# Shaping a minibinder for Pcc1

The target is the transcription factor Pcc1 from Sordariomycetes.

Target sequence: MASTEVSFPCSISLSIPFPTPRLANVALKAISVDPELSPLVHRSMRTDGPALLVDYKATTNRMLRVATNSFMASLKLTTEVMEKMDADVLEAGVQDKQV

Starting binder sequence: SKREMKLFKKMVKFLFFVVDKLMELGMEDEDVPFNPTDPLYEPENIEAAEKFDYSEENAEKVAKLLRKNGGSMTINPEDVAKLLQ

Predicted complex (target, then binder):
């Protein structure tokens, strides 16, 4: 029985369509700042247009749940920050009319 | 826009509840791998999306539908409302 390597049989794939591609990229960067995942979990994040695509692979469903709950909490907080920042950025962008 | 951002916040909270319940359902068979896919919908009709009930009760119903369908369906308020009827 040589196949005792750790495997990642549990997985989840999330697609989160942000209001704009810019906000999706902001979220990707903000959430990626904390790469401290357990060696029992692997995370892959990327954007596709306005969608933030997140894949988790874990050794157990319990571990997967822990990782996804942490991600969802980070997403929730990031979204709240974005609401405030997006208002300020939109105001700045409208005023940025110089040639 | 502020309107679109507020709607997005509601949808993110709803997704949080859906994912939490989906994971809870997967843990009932802890020894069997659970591999859901749960794409968050893109709102084509913002007015309808704002009227949707983003409650935990409806999140549970959506999670059960996603598990039944293998976790690969687009979630939007109009389709979900029809499925919950």
């Amino acid at each position: 029985m040589a196949s005792t390597e750790v495997s990642f049989p549990c997985s989840i794939s999330l697609s989160i369509p942000f209001p704009t591609p810019r906000l999706a990229n902001v979220a990707l960067k903000a959430i990626s700042v904390d790469p401290e995942l357990s060696p029992l979990v692997h995370r892959s994040m990327r954007t596709d247009g306005p969608a933030l695509l997140v894949d988790y692979k874990a050794t157990t469903n319990r571990m997967l749940r822990v990782a996804t709950n942490s991600f969802m909490a980070s997403l929730k907080l990031t979204t709240e920050v974005m609401e405030k920042m997006d208002a300020d950025v939109l105001e700045a962008g409208v005023q940025d009319k110089q040639v | 826009s502020k309107r679109e951002m507020k709607l997005f916040k509601k949808m993110v909270k709803f997704l949080f509840f859906v994912v939490d319940k989906l994971m809870e359902l997967g843990m009932e068979d802890e020894d069997v791998p659970f591999n859901p896919t749960d794409p968050l919908y893109e709102p084509e009709n913002i007015e309808a999306a704002e009227k949707f009930d983003y409650s935990e009760e409806n999140a549970e119903k959506v999670a059960k539908l996603l598990r039944k369908n293998g976790g690969s369906m687009t979630i939007n308020p109009e389709d979900v409302a029809k499925l919950l009827q």

All structures here, and the direction of every shift in binding, are computed predictions that no measurement has confirmed.

## 1. What does p.Glu24Tyr do to the starting binder?

Glu24, in the binder's first helix, has no steady contact with the target. Predicted affinity falls with tyrosine, so the starting design remains the current lead. The variant cannot be placed reliably on the target, and the contacts do not explain the loss.

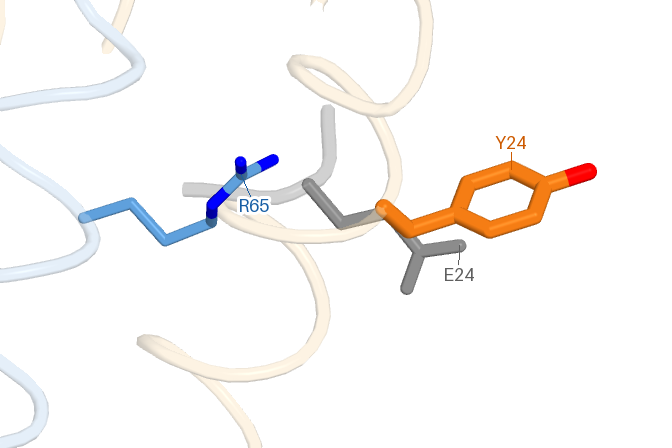
The change p.Glu24Tyr near target Arg65, with the old side chain gray, the new one orange and the target blue. Each close-up shows one of several predicted models, with close polar atoms joined by dashes; the text goes by what most predictions agree on, which may be fewer bonds.

## 2. How does p.Leu15Ser/p.Asp29Glu/p.Thr37Ile fare?

Binder Leu15, in the first helix, rests against target Ile16 and Met72. The binder's loop residue Asp29 has no steady partner, and its strand residue Thr37 grazes target Ser13.

The combination is predicted to diminish binding and yields no dependable structure. Putting small, polar serine against a hydrophobic patch is a plausible cause, though this step does not isolate it.

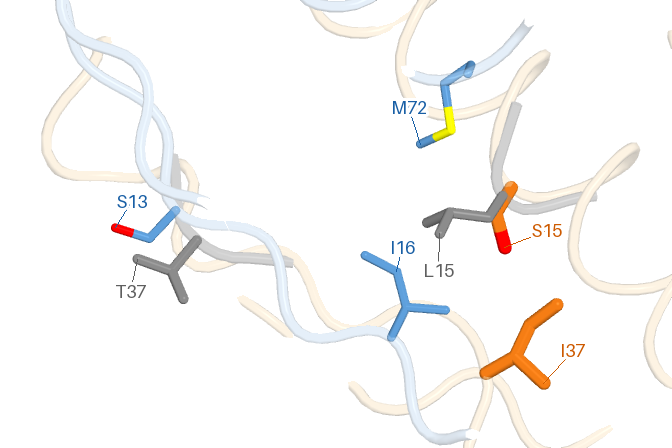
The changes p.Leu15Ser/p.Thr37Ile with target Ser13, Ile16 and Met72.

## 3. What follows from p.Phe34Thr/p.Tyr41Val?

On the binder's strand, Phe34 brushes target Ser11, and Tyr41 brushes target Pro17. Replacing both is computed to be unfavorable, and the binding geometry becomes uncertain. Such light contacts explain little, although the rings might support the binder's own fold.

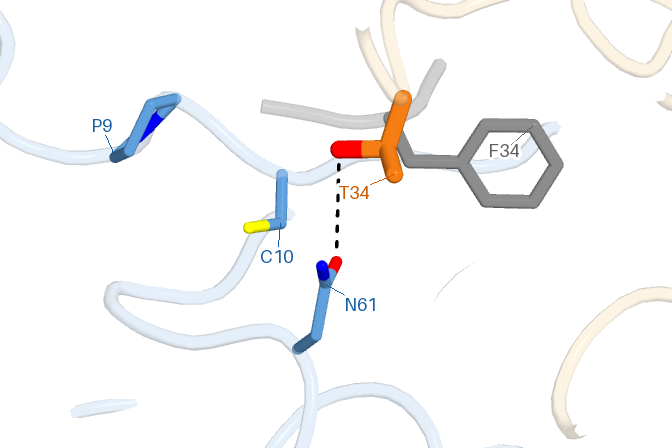
The change p.Phe34Thr beside target Pro9, Cys10 and Asn61.

## 4. What is the effect of p.Phe8Asp/p.Phe16Tyr/p.Leu40Glu?

Phe8, on the binder's first helix, nestles among target Ile16, Pro17, Phe18, Pro19 and Thr79. Binder Phe16 meets target Met72, and binder Leu40 meets target Pro17.

This step is predicted to destabilize the complex, and its new contacts cannot be assigned with confidence. Aspartate and glutamate bring charge to largely nonpolar surfaces, where shedding their water is probably costly.

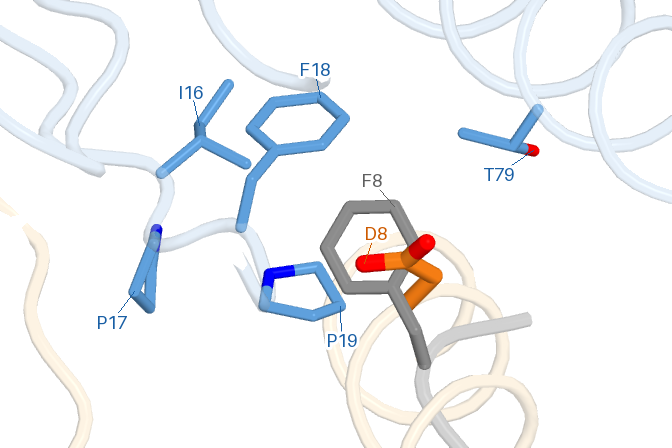
The change p.Phe8Asp among target Ile16, Pro17, Phe18, Pro19 and Thr79.

## 5. Does p.Phe8Trp/p.Met27Leu alter predicted binding?

Binder Phe8 occupies the patch around target Phe18, while Met27, in a binder loop, leans on target Arg65. The pair is expected to reduce affinity, and no trustworthy arrangement emerges. Tryptophan may be too bulky for the patch, but the leucine could also be responsible.

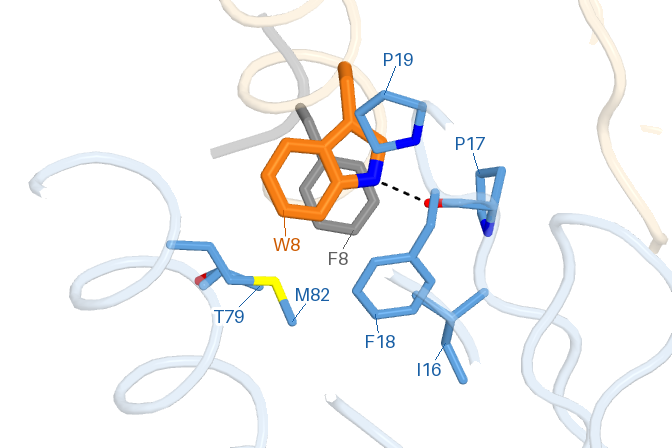
The change p.Phe8Trp with target Ile16 through Pro19, Thr79 and Met82.

## 6. What happens with p.Pro36Tyr?

Pro36 lies in the binder's strand, against target Ile12. Predicted affinity rises, and this variant becomes the current lead.

Binder Tyr36 keeps that contact and forms backbone hydrogen bonds with target Ser11 and Ser13, pairing the strands. Proline lacks the amide hydrogen that such pairing uses, so its removal likely matters more than the new ring. Nearby, binder Met23 shifts from target Leu64 to Thr68, and binder Met27 reaches target Asn61 and Leu64.

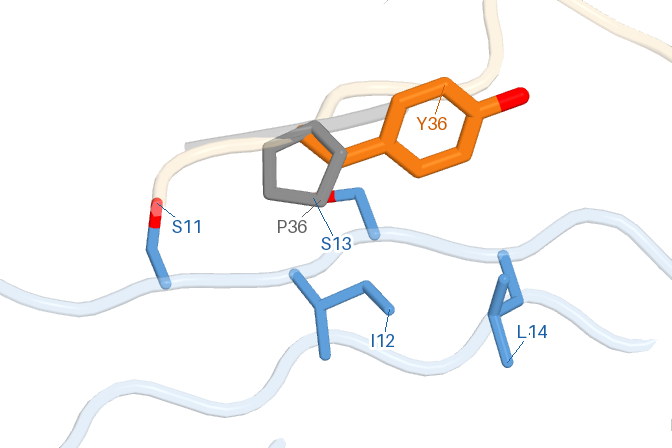
The change p.Pro36Tyr alongside target Ser11, Ile12, Ser13 and Leu14.

## 7. How does the current lead respond to p.Phe8Ile/p.Leu15Tyr/p.Glu30Ile?

Binder Phe8 sits in its nonpolar patch, and binder Leu15 touches target Met72. In the binder's loop, Glu30 lies against target Asn61 and hydrogen-bonds to its backbone.

Predicted affinity falls sharply, with no reliable placement of the binder. Losing the ring at position 8, crowding position 15 and removing a polar loop contact could all contribute.

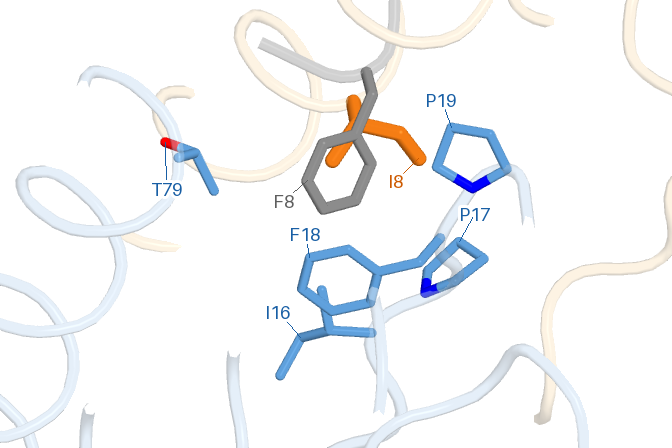
The change p.Phe8Ile facing target Ile16 through Pro19 and Thr79.

## 8. What comes of p.Glu24Leu/p.Glu30Arg/p.Asn35Tyr?

Binder Glu24 only skims target Arg65, while binder Glu30 bonds to the backbone of target Asn61. Asn35, on the binder's strand, hydrogen-bonds to target Ser11 and the backbone of target Pro9.

The set is computed to be strongly unfavorable, and its geometry is uncertain. Reversing the charge at position 30 and replacing a compact amide with a large ring at 35 may disrupt those hydrogen bonds.

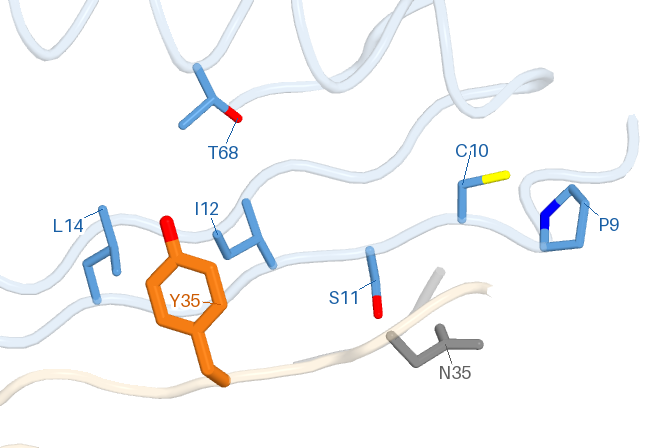
The change p.Asn35Tyr, overlaid on the current lead's pose, with target Pro9 through Ile12, Leu14 and Thr68.

## 9. Where does p.Phe16Ile/p.Asp38Ile/p.Pro39Ile take the design?

Binder Phe16 contacts target Met72. On the binder's strand, Asp38 pairs its backbone with target Ser13, and neighboring Pro39 has no steady partner. Together the changes are predicted to stabilize the complex, and all join Tyr36 in the current lead.

Binder Ile16 touches target Met72 and Lys76. Binder Ile38 extends the backbone pairing to target Ser15 and rests on target Leu14, while binder Ile39 lies against target Ser15. Isoleucine suits strands better than aspartate or proline, which may outweigh a lost salt bridge between binder Asp20 and target Arg65. No single change can take the credit.

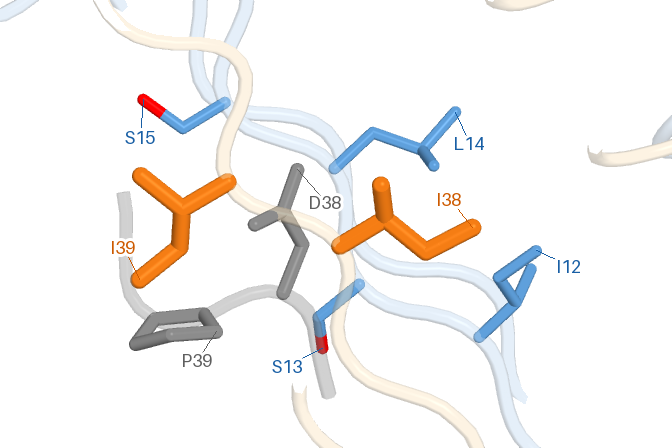
The changes p.Asp38Ile/p.Pro39Ile along target Ile12, Ser13, Leu14 and Ser15.

## 10. What does p.Ile39Glu do?

Binder Ile39 lies against target Ser15. Predicted affinity holds about level with glutamate, and the current lead stays. The new side chain makes the same contact, suggesting that this position need not be hydrophobic.

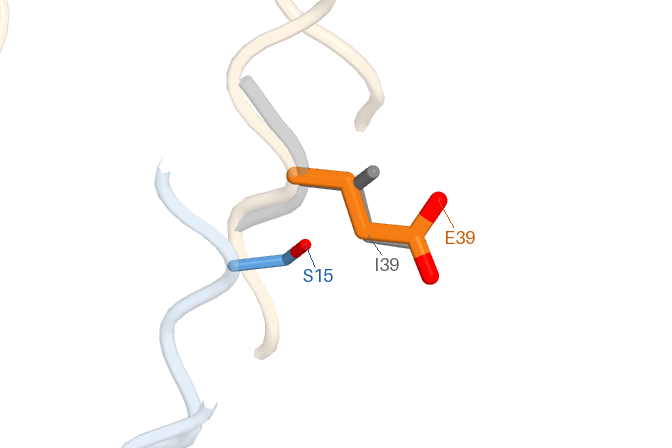
The change p.Ile39Glu next to target Ser15.

## 11. How does p.Met23Leu/p.Glu30Asp/p.Ile38Val compare?

Binder Met23 contacts target Leu64, Arg65 and Thr68, and binder Glu30 now only grazes target Asn61. Binder Ile38 pairs with target Ser13 and Ser15 and touches Leu14 between them.

The step is computed to be roughly neutral and is not kept. Binder Leu23 loses target Leu64, but binder Asp30 and Val38 reproduce the earlier contacts. Each replacement conserves the original chemistry, which probably explains the tolerance.

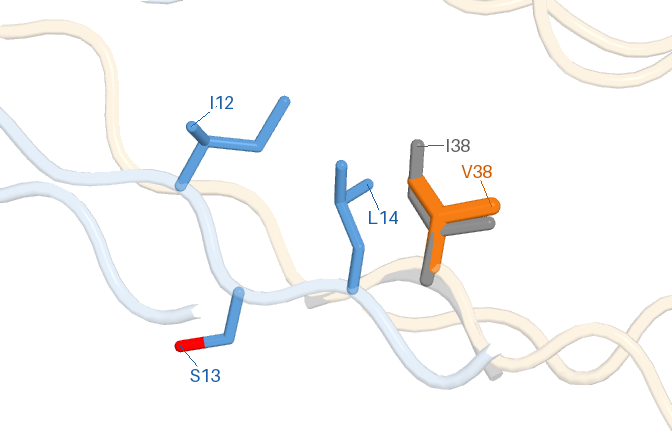
The change p.Ile38Val opposite target Ile12, Ser13 and Leu14.

## 12. What does p.Glu24Leu do alone?

Binder Glu24 makes only glancing contact with target Arg65. Expected affinity is essentially unchanged, so glutamate stays. Leucine finds no steady partner, which suggests that the large predicted loss in step 8 owes more to the changes at binder positions 30 and 35.

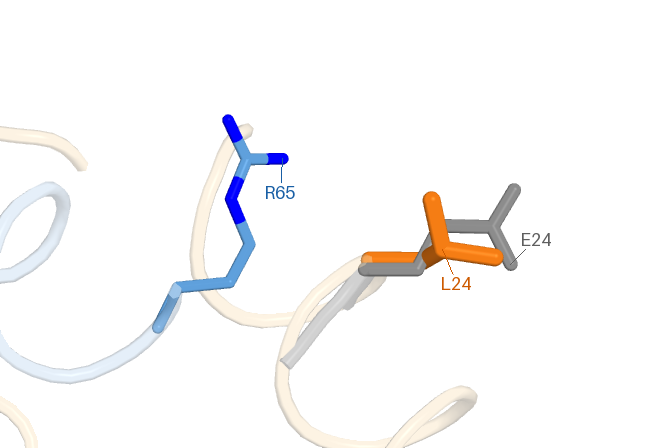
The change p.Glu24Leu near target Arg65.

## 13. How does p.Ile39Ser turn out?

Binder Ile39, resting on target Ser15, is again the residue replaced. Serine is predicted to leave binding much as it is and is not adopted. It scarcely reaches target Ser15, while binder Met27 regains target Leu64. Side-chain bulk at position 39 seems to add little.

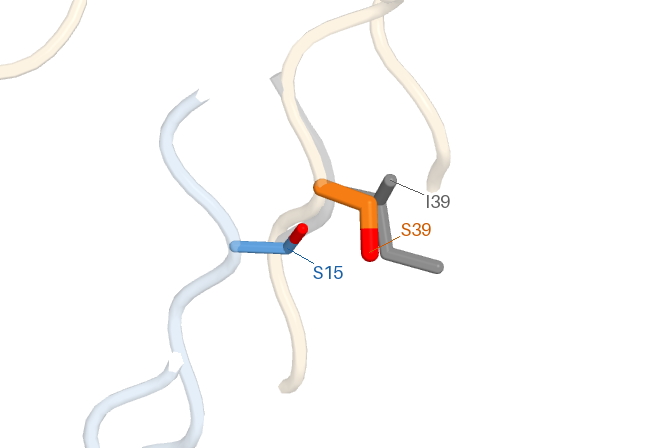
The change p.Ile39Ser beside target Ser15.

## 14. What is the result of p.Tyr36His?

In the current lead, Tyr36 pairs its backbone with target Ser11 and Ser13. Predicted affinity hardly moves, and tyrosine is retained. Histidine makes the same hydrogen bonds, supporting the inference that step 6 works through the backbone.

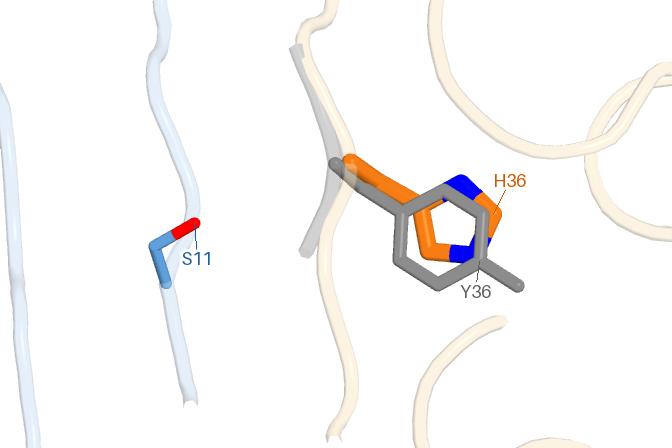
The change p.Tyr36His with target Ser11.

## 15. What does p.Phe34Thr/p.Ile39Leu bring?

Binder Phe34 now rests on target Ile12 and Leu64, and its backbone bonds to target Ser11 and Asn61. Binder Ile39 touches target Ser15. The complex is predicted to be about equally stable after the step, so neither change is carried forward.

Binder Thr34 keeps the backbone bonds and trades the ring's contacts for packing and a side-chain hydrogen bond with target Asn61, perhaps an even exchange. Binder Leu39 only brushes target Ser15.

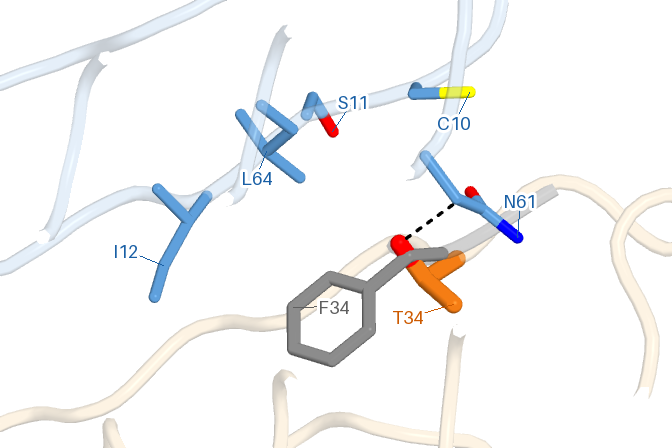
The change p.Phe34Thr among target Cys10, Ser11, Ile12, Asn61 and Leu64.

## 16. How does p.Val12Gln affect the complex?

Val12, in the binder's first helix, sits against target Leu75. Glutamine is expected to give similar affinity, and valine stays.

The longer side chain also reaches target Ile16 and hydrogen-bonds to target Thr79, but binder Phe8 loses its contact with both. The gains may simply be offset by that loss.

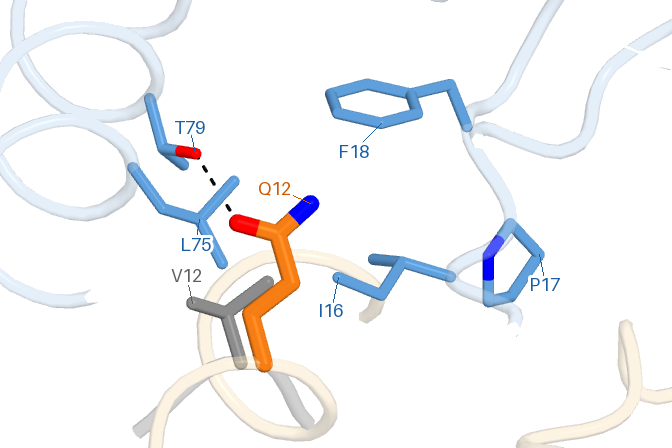
The change p.Val12Gln with target Ile16, Pro17, Phe18, Leu75 and Thr79.

## 17. What follows from p.Arg67Ile?

Arg67, in the binder's third helix, has no steady contact with the target. The change is predicted to boost binding and enters the current lead.

Isoleucine has no target partner either. Elsewhere, binder Glu30 regains its hold on target Asn61, and binder Met27 replaces Met23 against target Leu64. An indirect effect through the binder's fold is possible, but the contacts offer no direct explanation.

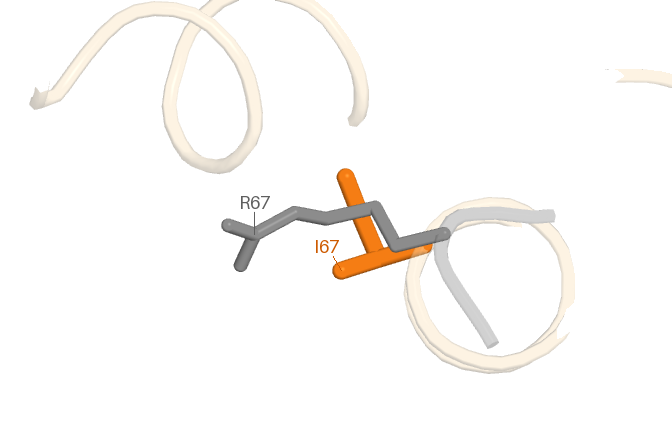
The change p.Arg67Ile, with no target residue near enough to draw.

## 18. What happens with p.Met27Ser/p.Phe34Thr?

Binder Met27 lies against target Asn61, Leu64 and Arg65. Binder Phe34 covers target Ile12 and Leu64, with backbone bonds to target Ser11 and Asn61. The pair is expected to enhance affinity and is carried forward.

Binder Ser27 only skims target Asn61 and Arg65, while binder Thr34 keeps the backbone bonds and adds a side-chain hydrogen bond to target Asn61. Binder Met23 and Tyr36 take over target Leu64 and Ile12, respectively. Smaller side chains may let the loop settle around target Asn61. Since Thr34 brings no predicted gain in steps 3 and 15, any benefit from it appears to depend on its surroundings.

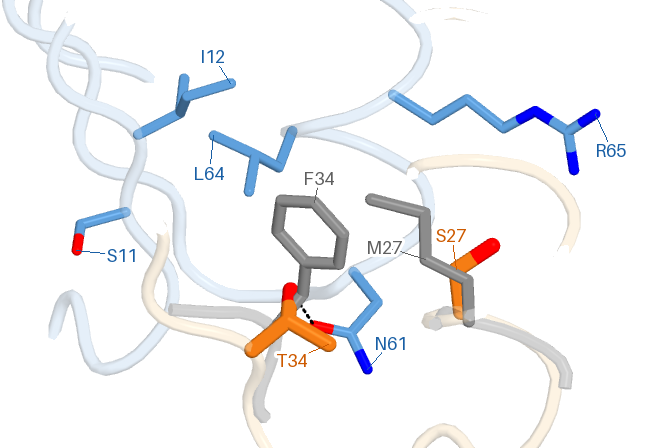
The changes p.Met27Ser/p.Phe34Thr with target Ser11, Ile12, Asn61, Leu64 and Arg65.

## What does Pcc1 want from a binder?

The best design overall carries p.Phe16Ile/p.Met27Ser/p.Phe34Thr/p.Pro36Tyr/p.Asp38Ile/p.Pro39Ile/p.Arg67Ile. Its predicted affinity is far above that of the start, and its interface is modelled with confidence.

Final binder sequence: SKREMKLFKKMVKFLIFVVDKLMELGSEDEDVPTNYTIILYEPENIEAAEKFDYSEENAEKVAKLLIKNGGSMTINPEDVAKLLQ

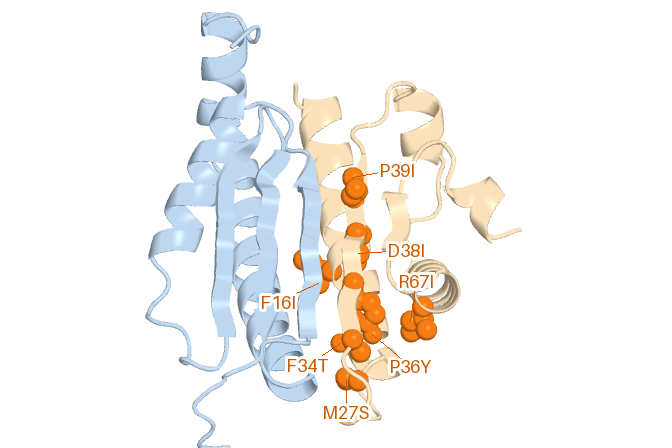
The whole final complex, with the target pale blue, the binder pale orange and side chains that differ from the start as orange spheres.

The predictions favor a binder strand whose backbone, at positions 34, 36, 38 and 40, pairs with target Ser11, Ser13 and Ser15. Side chains there have some freedom: tyrosine or histidine serves at 36, isoleucine or valine at 38, and nonpolar, polar or acidic residues at 39.

They also favor a hydrophobic face on the first helix. Binder Phe8 meets target Pro17, Phe18, Pro19 and Thr79, while binder Val12, Leu15, Ile16, Val19 and Met23 cover a surface that includes target Ile16, Leu64, Met72 and Leu75. Polar contacts flank this face: binder Lys9 forms a salt bridge with target Glu83, binder Glu30 and Thr34 hydrogen-bond to target Asn61, and binder Asn35 bonds to target Pro9 and Ser11.

On the binder, the predictions argue against proline within the pairing strand and tyrosine at 24. With less certainty, because these changes come only in combinations, they also disfavor replacing Phe8, placing serine or tyrosine at 15, adding charge at 40, and exchanging the hydrogen-bonding side chains at 30 and 35 for bulky ones.